Antibody Fv variants against a Bacteroides RelE/StbE family toxin

This site on a RelE/StbE family addiction module toxin from Bacteroides poses a mixed chemical problem. Its loops place tryptophan, leucine and isoleucine beside a run of acidic residues, with a lysine and an arginine also nearby. A binder has to cover greasy surface without leaving charged groups cut off from both water and a partner.

Target sequence: MKIQYDIEAKRQIGEIFKYGKMKFGVQTALKYKEKLREKISTLKQNPLIGNIEWLLTDEEHEYRFLLVKPYKIIYSIKGDIIRIHLFWHIHRNPDILKDYPIGVCEEVSPYGKM

Starting antibody Fv: VH: QVQLQESGPGLVKPSETLSLTCTVSGFSISRAFVHWVRQAPGKGLEWLGVIYRDSVTQYNTPFTSRLTISVDTSKNQFSLKLSSVTAADTAVYYCARSRLHALAHWGQGTLVTVSS VL: EIVLTQSPDFQSVTPKEKVTITCRASQSVYGFLHWYQQKPDQSPKLLIKHAKTLESGIPSRFSGSGSGTDFTLTINSLEAEDAATYYCQQGLEFPLTFGQGTKLEIK

A model of the two together, with the target as the first chain:
Amino acid sequence: MKIQYDIEAKRQIGEIFKYGKMKFGVQTALKYKEKLREKISTLKQNPLIGNIEWLLTDEEHEYRFLLVKPYKIIYSIKGDIIRIHLFWHIHRNPDILKDYPIGVCEEVSPYGKM
Amino acid sequence: QVQLQESGPGLVKPSETLSLTCTVSGFSISRAFVHWVRQAPGKGLEWLGVIYRDSVTQYNTPFTSRLTISVDTSKNQFSLKLSSVTAADTAVYYCARSRLHALAHWGQGTLVTVSS
Amino acid sequence: EIVLTQSPDFQSVTPKEKVTITCRASQSVYGFLHWYQQKPDQSPKLLIKHAKTLESGIPSRFSGSGSGTDFTLTINSLEAEDAATYYCQQGLEFPLTFGQGTKLEIK
């Protein structure tokens, strides 16, 4: 199994680290980032270990999550690829989850937008 | 066109197993969220459980020991089995398909009476 | 589990008047609140999904409002065919739960 990060997930990791560094210091932010990485790496051996994300899963797409408080790590599986879509703060209003571009989320390329 | 229709015996004896089927069309049975909901005569709606695709189930807490929801893809059918029934299980039983947990499509319902 | 309490349990109303039915959740369900109409001897029918979104084919006299714990179903000009029992339902988490119902009769 291979792990891929969506562009939005990469941006959110950066924002989580930046916030954590400013609020709690660089060592705490690094420790939390490593905790996220370690949790995600468990998916390589057991990709179905995350609970179903019932608020996003529909007939076309199945989404799962891992919990590393205070974030849900939202992911999906297609073939041998595990896609990490979002890092979702558990106190954030889940109504807006459905508005996020996940799944075959386009990477807005300067060349491809045309 | 989405359709759901419940069927099964209208009368079940106490302590026996209530067994119902929901025959469906117009959507992919292998990807669907199908729920069972019941309504005792003159009472409100009570959610029993859901099956997601063909294997992932969630049951309402009072029913976890008695309820089985399953799917038969070859017949386009979802099934409900409720064991050890009493008169309290007398109700109209509905199957319903949800989209993001809003129950948009309902069967017509089937009355099951538990009586000696 | 999330308990939904509707108010009133019963209401007798005059045609063409505005009707308001409320639903209160025991904890926040955000916008994951749905409304159903059930006429005698019929299946429930989805009216409003996600608190405010009118289901396709439902008359525009129906509307929904609210978020969090307090929700309202409004019928802006009651028609005779609107005599029914109305239920709210939360879709945030399992078990899915319904309000006890509000029975609406025409005077």

Every structure and every effect on binding described here comes from computation, not measurement. Binder residues are marked heavy or light, and all others belong to the target. Numbering runs sequentially along each chain and follows no antibody scheme. Each design is compared with the template, meaning the best design so far.

Problem: What happens when heavy Y52K replaces a CDR-H2 tyrosine with lysine?

Solution: The edit is predicted to be very harmful. Heavy Tyr52 rests against target Trp54 and Thr57 and hydrogen-bonds to Glu62. The lysine design cannot be placed reliably on the target, so its contacts are unknown, although losing the broad ring is a plausible cost. The template stays.

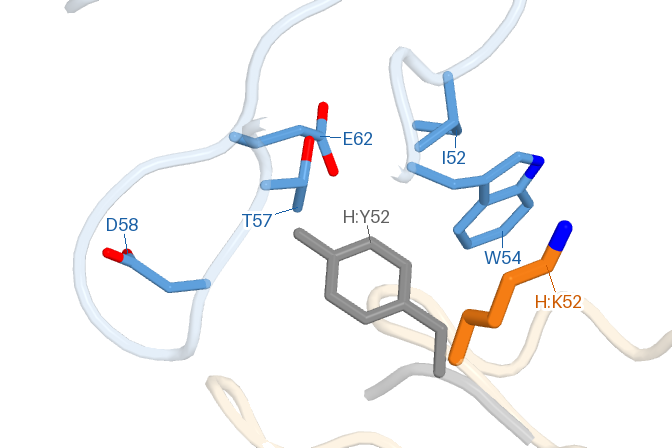
Heavy Y52K is laid onto the template's pose near target Ile52, Trp54, Thr57, Asp58 and Glu62, with the old side chain gray, the new one orange and target residues blue. Dashes in these pictures mark polar contacts in a single prediction; the text follows the consensus of the predictions, so the two can differ.

Problem: How does the design fare when heavy F27Y adds a hydroxyl in CDR-H1?

Solution: It is about level by the score. Heavy Phe27 only grazes target Glu59, and tyrosine does the same. The position seems too peripheral for the hydroxyl to matter, and phenylalanine is kept.

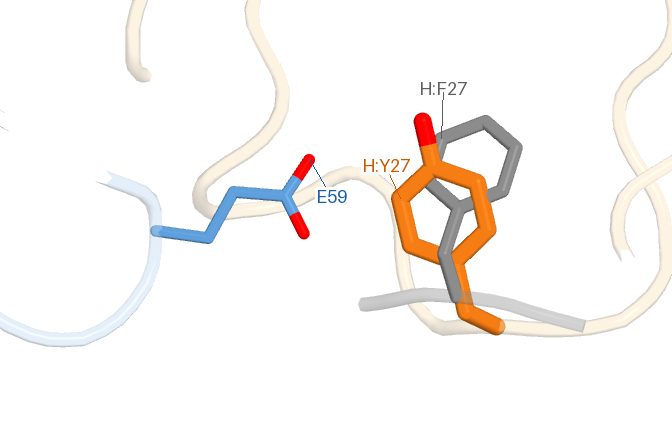
Heavy F27Y is shown beside target Glu59.

Problem: Light G91S gives a CDR-L3 glycine a small polar side chain. What follows?

Solution: The modelled interaction gets stronger, and this design becomes the template. Light Gly91 hardly reaches target Leu55, whereas serine hydrogen-bonds through its own backbone to Trp54. Heavy His101, light Phe32 and light His50 also come into contact with target Lys98. Since the new bond does not use the hydroxyl, serine may act by settling a flexible loop into a better-fitting shape.

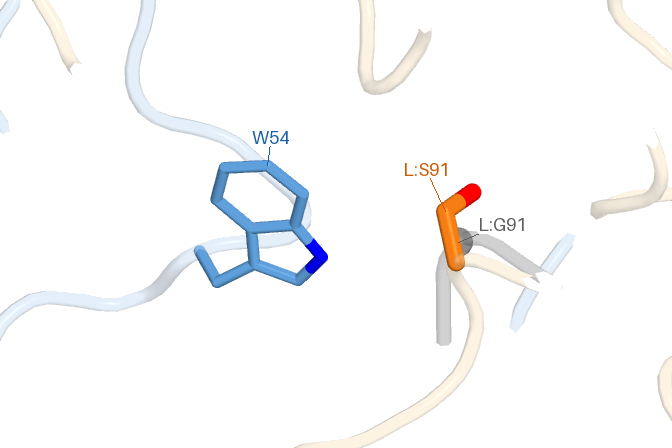
Light G91S is shown with target Trp54.

Problem: What is the effect of heavy H101Y, which puts a larger aromatic ring in CDR-H3?

Solution: The design is far inferior by the score. In the template, heavy His101 hydrogen-bonds to the backbone of target Trp54 and Leu55 and lies against both residues and Lys98. Tyrosine keeps only the packing with Trp54. Nearby, heavy Phe33 trades target Ile52 for Asp58, and heavy Tyr52 stops pressing on Glu62. The compact histidine ring probably presents its nitrogens to the backbone in a way tyrosine cannot copy, and it stays.

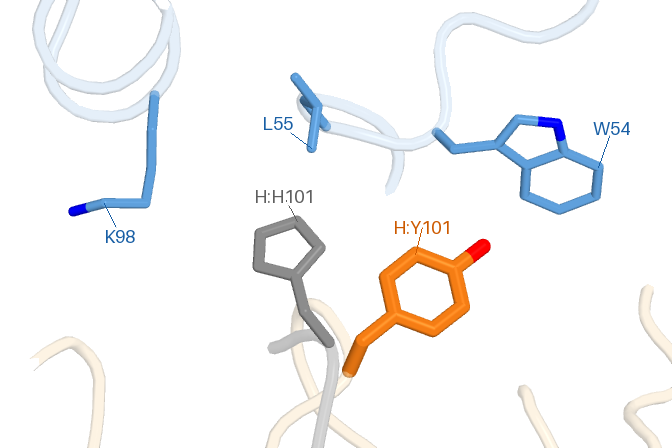
Heavy H101Y is shown among target Trp54, Leu55 and Lys98.

Problem: And if heavy H101D makes that residue short and acidic?

Solution: The modelled interaction gets much weaker, so histidine is retained. No trustworthy pose emerges to show what becomes of its backbone bonds and packing. Aspartate lacks both a ring and a side-chain hydrogen-bond donor, and it brings negative charge to an acidic site, any of which could contribute.

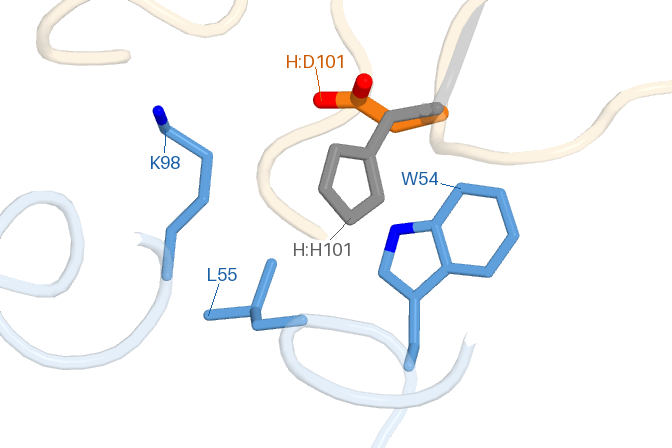
Heavy H101D is laid onto the template's pose beside target Trp54, Leu55 and Lys98.

Problem: Light F94Y adds a hydroxyl to a CDR-L3 ring. How does it compare?

Solution: This edit is predicted to be very harmful and is dropped. Either ring sits against target Trp54, but the surroundings shift. Heavy Phe33 and heavy Val56 lose target Ile52 and heavy His101 loses Lys98, while heavy Tyr52 gains contact with Trp54. Making room for the hydroxyl may disturb the wider fit, though the local contact alone does not explain so large a loss.

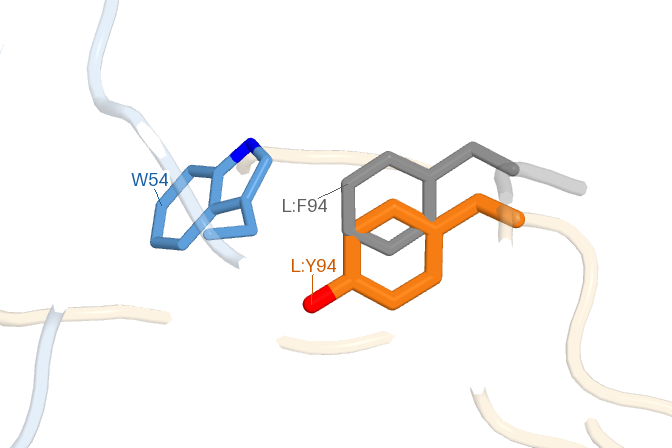
Light F94Y is shown next to target Trp54.

Problem: What comes of lengthening a nonpolar CDR-H2 side chain with heavy V56L?

Solution: The design is superior by the score and becomes the template. Valine and leucine both touch target Ile52, and neighbouring heavy Ser55 now also meets that residue and hydrogen-bonds to Arg64. The larger side chain may cover the isoleucine better, but this design cannot separate that effect from the neighbour's new contacts.

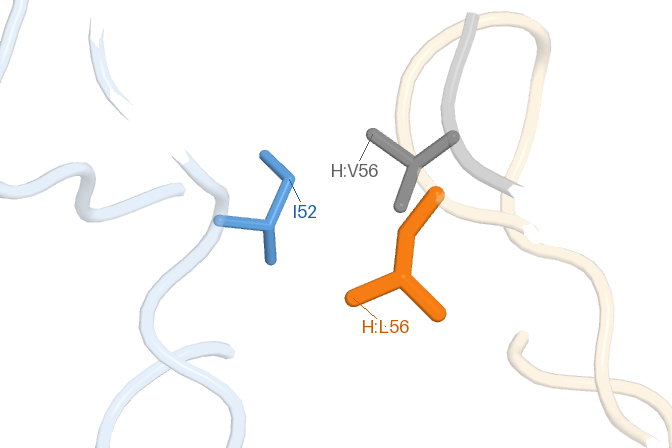
Heavy V56L is shown with target Ile52.

Problem: In CDR-L2, light H50Y exchanges histidine for tyrosine. What is the result?

Solution: The edit is predicted to be harmless but brings no gain, so it is not carried forward. Both rings lie against target Lys98, which suggests that this contact needs some surface for the lysine to rest on and no chemistry peculiar to histidine.

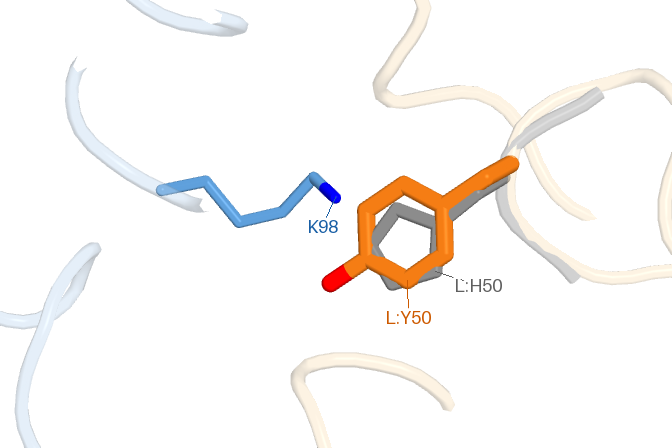
Light H50Y is shown beside target Lys98.

Problem: How does light G31S, glycine to serine in CDR-L1, affect the design?

Solution: It is predicted to be helpful and joins the template. Light Gly31 already hydrogen-bonds through its backbone to target Asp95. Serine preserves that bond and adds one from its side chain. A small hydroxyl donor suits a nearby carboxylate, which probably accounts for the gain.

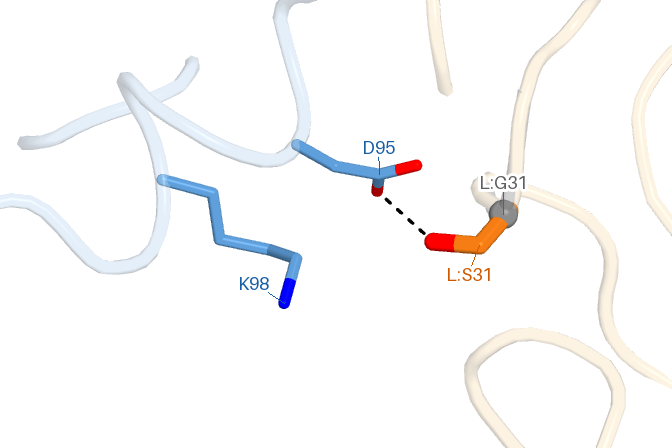
Light G31S is shown with target Asp95 and Lys98.

Problem: Heavy R97K swaps one positive residue for another in CDR-H3. What happens?

Solution: The modelled interaction gets weaker, and arginine stays. Both residues form a salt bridge with target Glu59. With lysine, heavy His35 gains contact with Trp54, but heavy Arg53 ends up close to the like charge of target Arg64. That repulsion, or the loss of arginine's broad pairing with a carboxylate, may explain the decline.

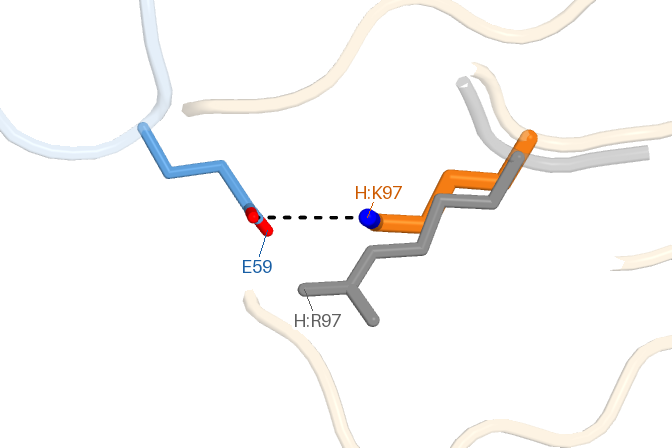
Heavy R97K is shown near target Glu59.

Problem: What does heavy Y52T do, with its hydroxyl on a much shorter side chain?

Solution: It leaves the design far inferior by the score and is not kept. In this template, heavy Tyr52 contacts target Ile52, Thr57 and Glu62 and hydrogen-bonds to the last. Threonine merely brushes Ile52, and heavy Ser55 loses its contacts with Ile52 and Arg64. Heavy Arg53 gains bonds to the backbone of Asp58 and Glu59 and leans on Glu62, but these apparently cannot replace tyrosine's reach and bulk.

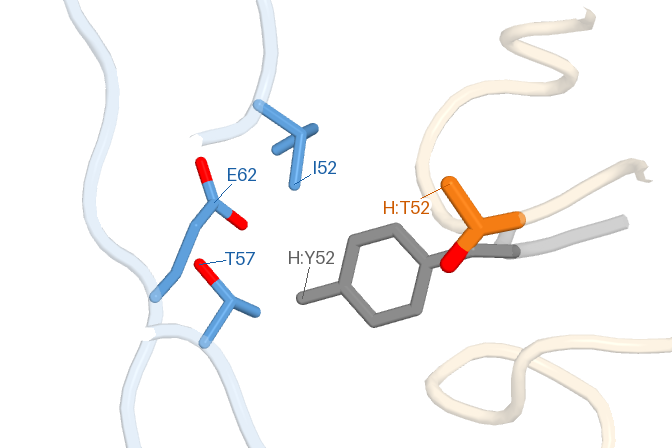
Heavy Y52T is shown among target Ile52, Thr57 and Glu62.

Problem: Heavy S98T adds a methyl group in CDR-H3. How does that rank?

Solution: The modelled interaction is essentially unchanged, so serine remains. Heavy Ser98 skims target Trp54 and Glu59. Threonine makes fuller contact with Trp54, and heavy Arg99 gains a salt bridge to Glu59. The contacts do not explain why these additions bring no net benefit.

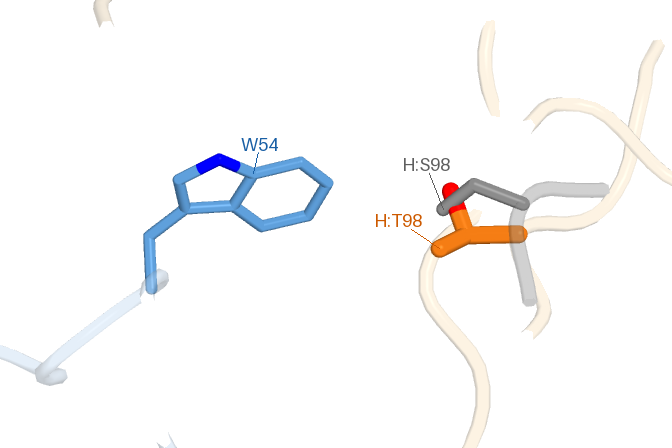
Heavy S98T is shown beside target Trp54.

Problem: What does heavy Y52K do when made on the present template?

Solution: The design is inferior by the score, and tyrosine stays. This time lysine can be placed, touching target Thr57 and forming a salt bridge with Glu62, but it lacks tyrosine's contact with Ile52. Heavy Arg53 loses its own bridge to Glu62, and heavy Ser55 switches its hydrogen bond from Arg64 to Glu62. Lysine thus seems to take over an existing charge pair while giving up the ring's packing.

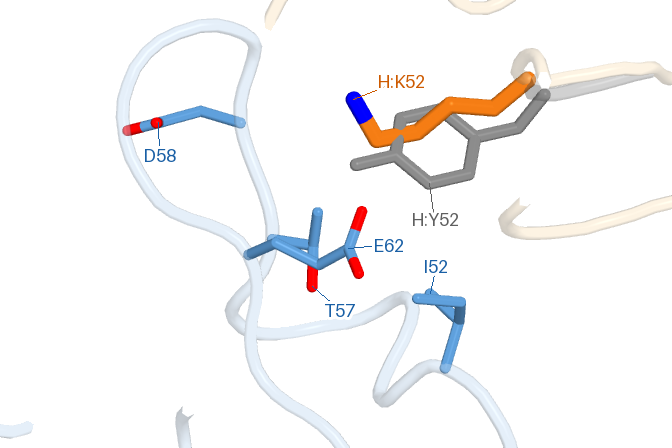
Heavy Y52K is shown with target Ile52, Thr57, Asp58 and Glu62.

Problem: How about the opposite charge there, heavy Y52E?

Solution: The modelled interaction gets much weaker, and the template stands. Tyrosine's packing and hydrogen bond disappear, and the new carboxylate sits near target Glu62. Repulsion probably compounds the loss of the ring.

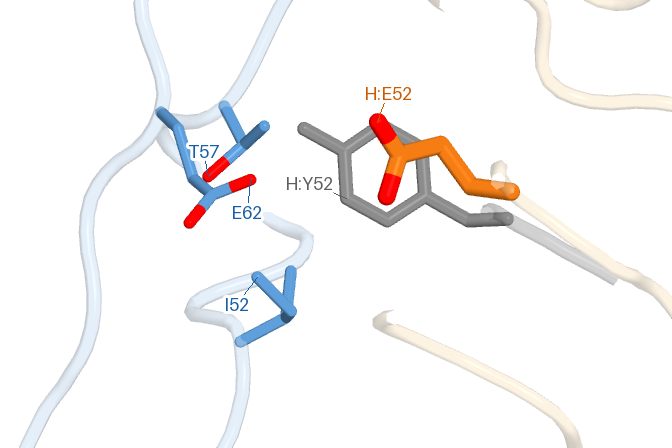
Heavy Y52E is shown near target Ile52, Thr57 and Glu62.

Problem: Heavy L56F turns the CDR-H2 leucine into an aromatic residue. What follows?

Solution: The design is roughly equal by the score, and leucine is kept. Phenylalanine also rests on target Ile52, although heavy Ser55 loses both its contact there and its bond to Arg64. This fits the idea that nonpolar bulk beyond valine's matters more than the neighbouring serine's contacts.

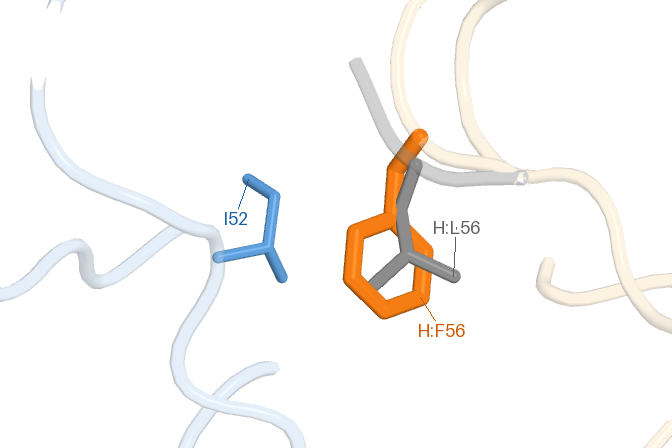
Heavy L56F is shown next to target Ile52.

Problem: What is the effect of branching that CDR-H2 serine through heavy S55T?

Solution: The edit is predicted to be harmless, with no advantage, and is not adopted. Threonine keeps serine's contact with target Ile52 but lacks its hydrogen bond to Arg64, again suggesting that this bond contributes little.

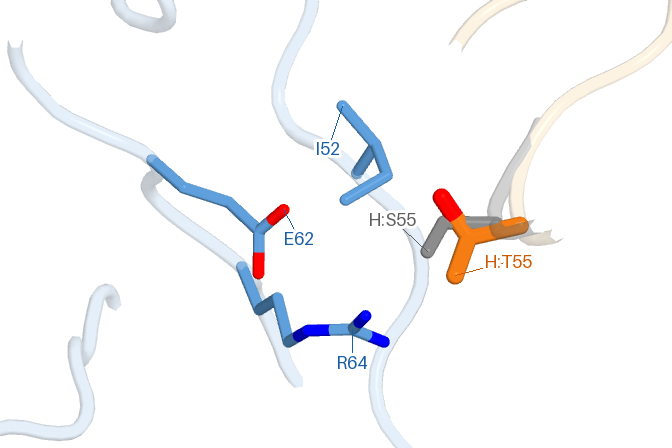
Heavy S55T is shown with target Ile52, Glu62 and Arg64.

The best design overall carries light G91S, heavy V56L and light G31S. It is far superior to the start by the score, and its interface is predicted with confidence.

Final sequence: VH: QVQLQESGPGLVKPSETLSLTCTVSGFSISRAFVHWVRQAPGKGLEWLGVIYRDSLTQYNTPFTSRLTISVDTSKNQFSLKLSSVTAADTAVYYCARSRLHALAHWGQGTLVTVSS VL: EIVLTQSPDFQSVTPKEKVTITCRASQSVYSFLHWYQQKPDQSPKLLIKHAKTLESGIPSRFSGSGSGTDFTLTINSLEAEDAATYYCQQSLEFPLTFGQGTKLEIK

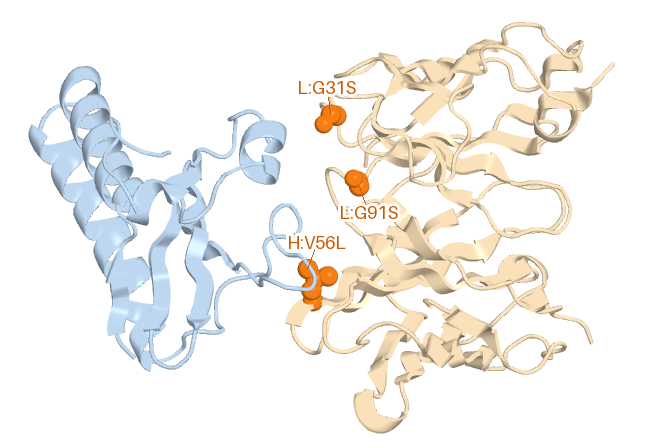
The whole final complex is shown with the target pale blue, the binder pale orange and the side chains that differ from the start as orange spheres.

Around target Trp54 and Leu55, the predictions favor a close, specific fit: histidine at heavy 101 to bond with the backbone, phenylalanine at light 94 against the tryptophan, and serine over glycine at light 91. Near target Ile52 and Glu62, they favor tyrosine at heavy 52, which combines packing with a hydrogen bond, and a sizeable nonpolar residue, leucine or phenylalanine, at heavy 56. For the other acidic groups, they favor arginine at heavy 97 facing Glu59 and serine at light 31 facing Asp95. Heavy Phe33, light Tyr30, light Phe32 and light Leu92 supply further packing, and heavy Arg31 and heavy Arg53 supply salt bridges, though no edit tests them.

The predictions tolerate the modest swaps tried at heavy 27, 55 and 98 and light 50. They disfavor acidic residues at heavy 52 or 101, giving up the heavy Tyr52 ring even for a salt bridge, and seemingly mild changes at the main contacts: tyrosine at heavy 101 or light 94, and lysine at heavy 97.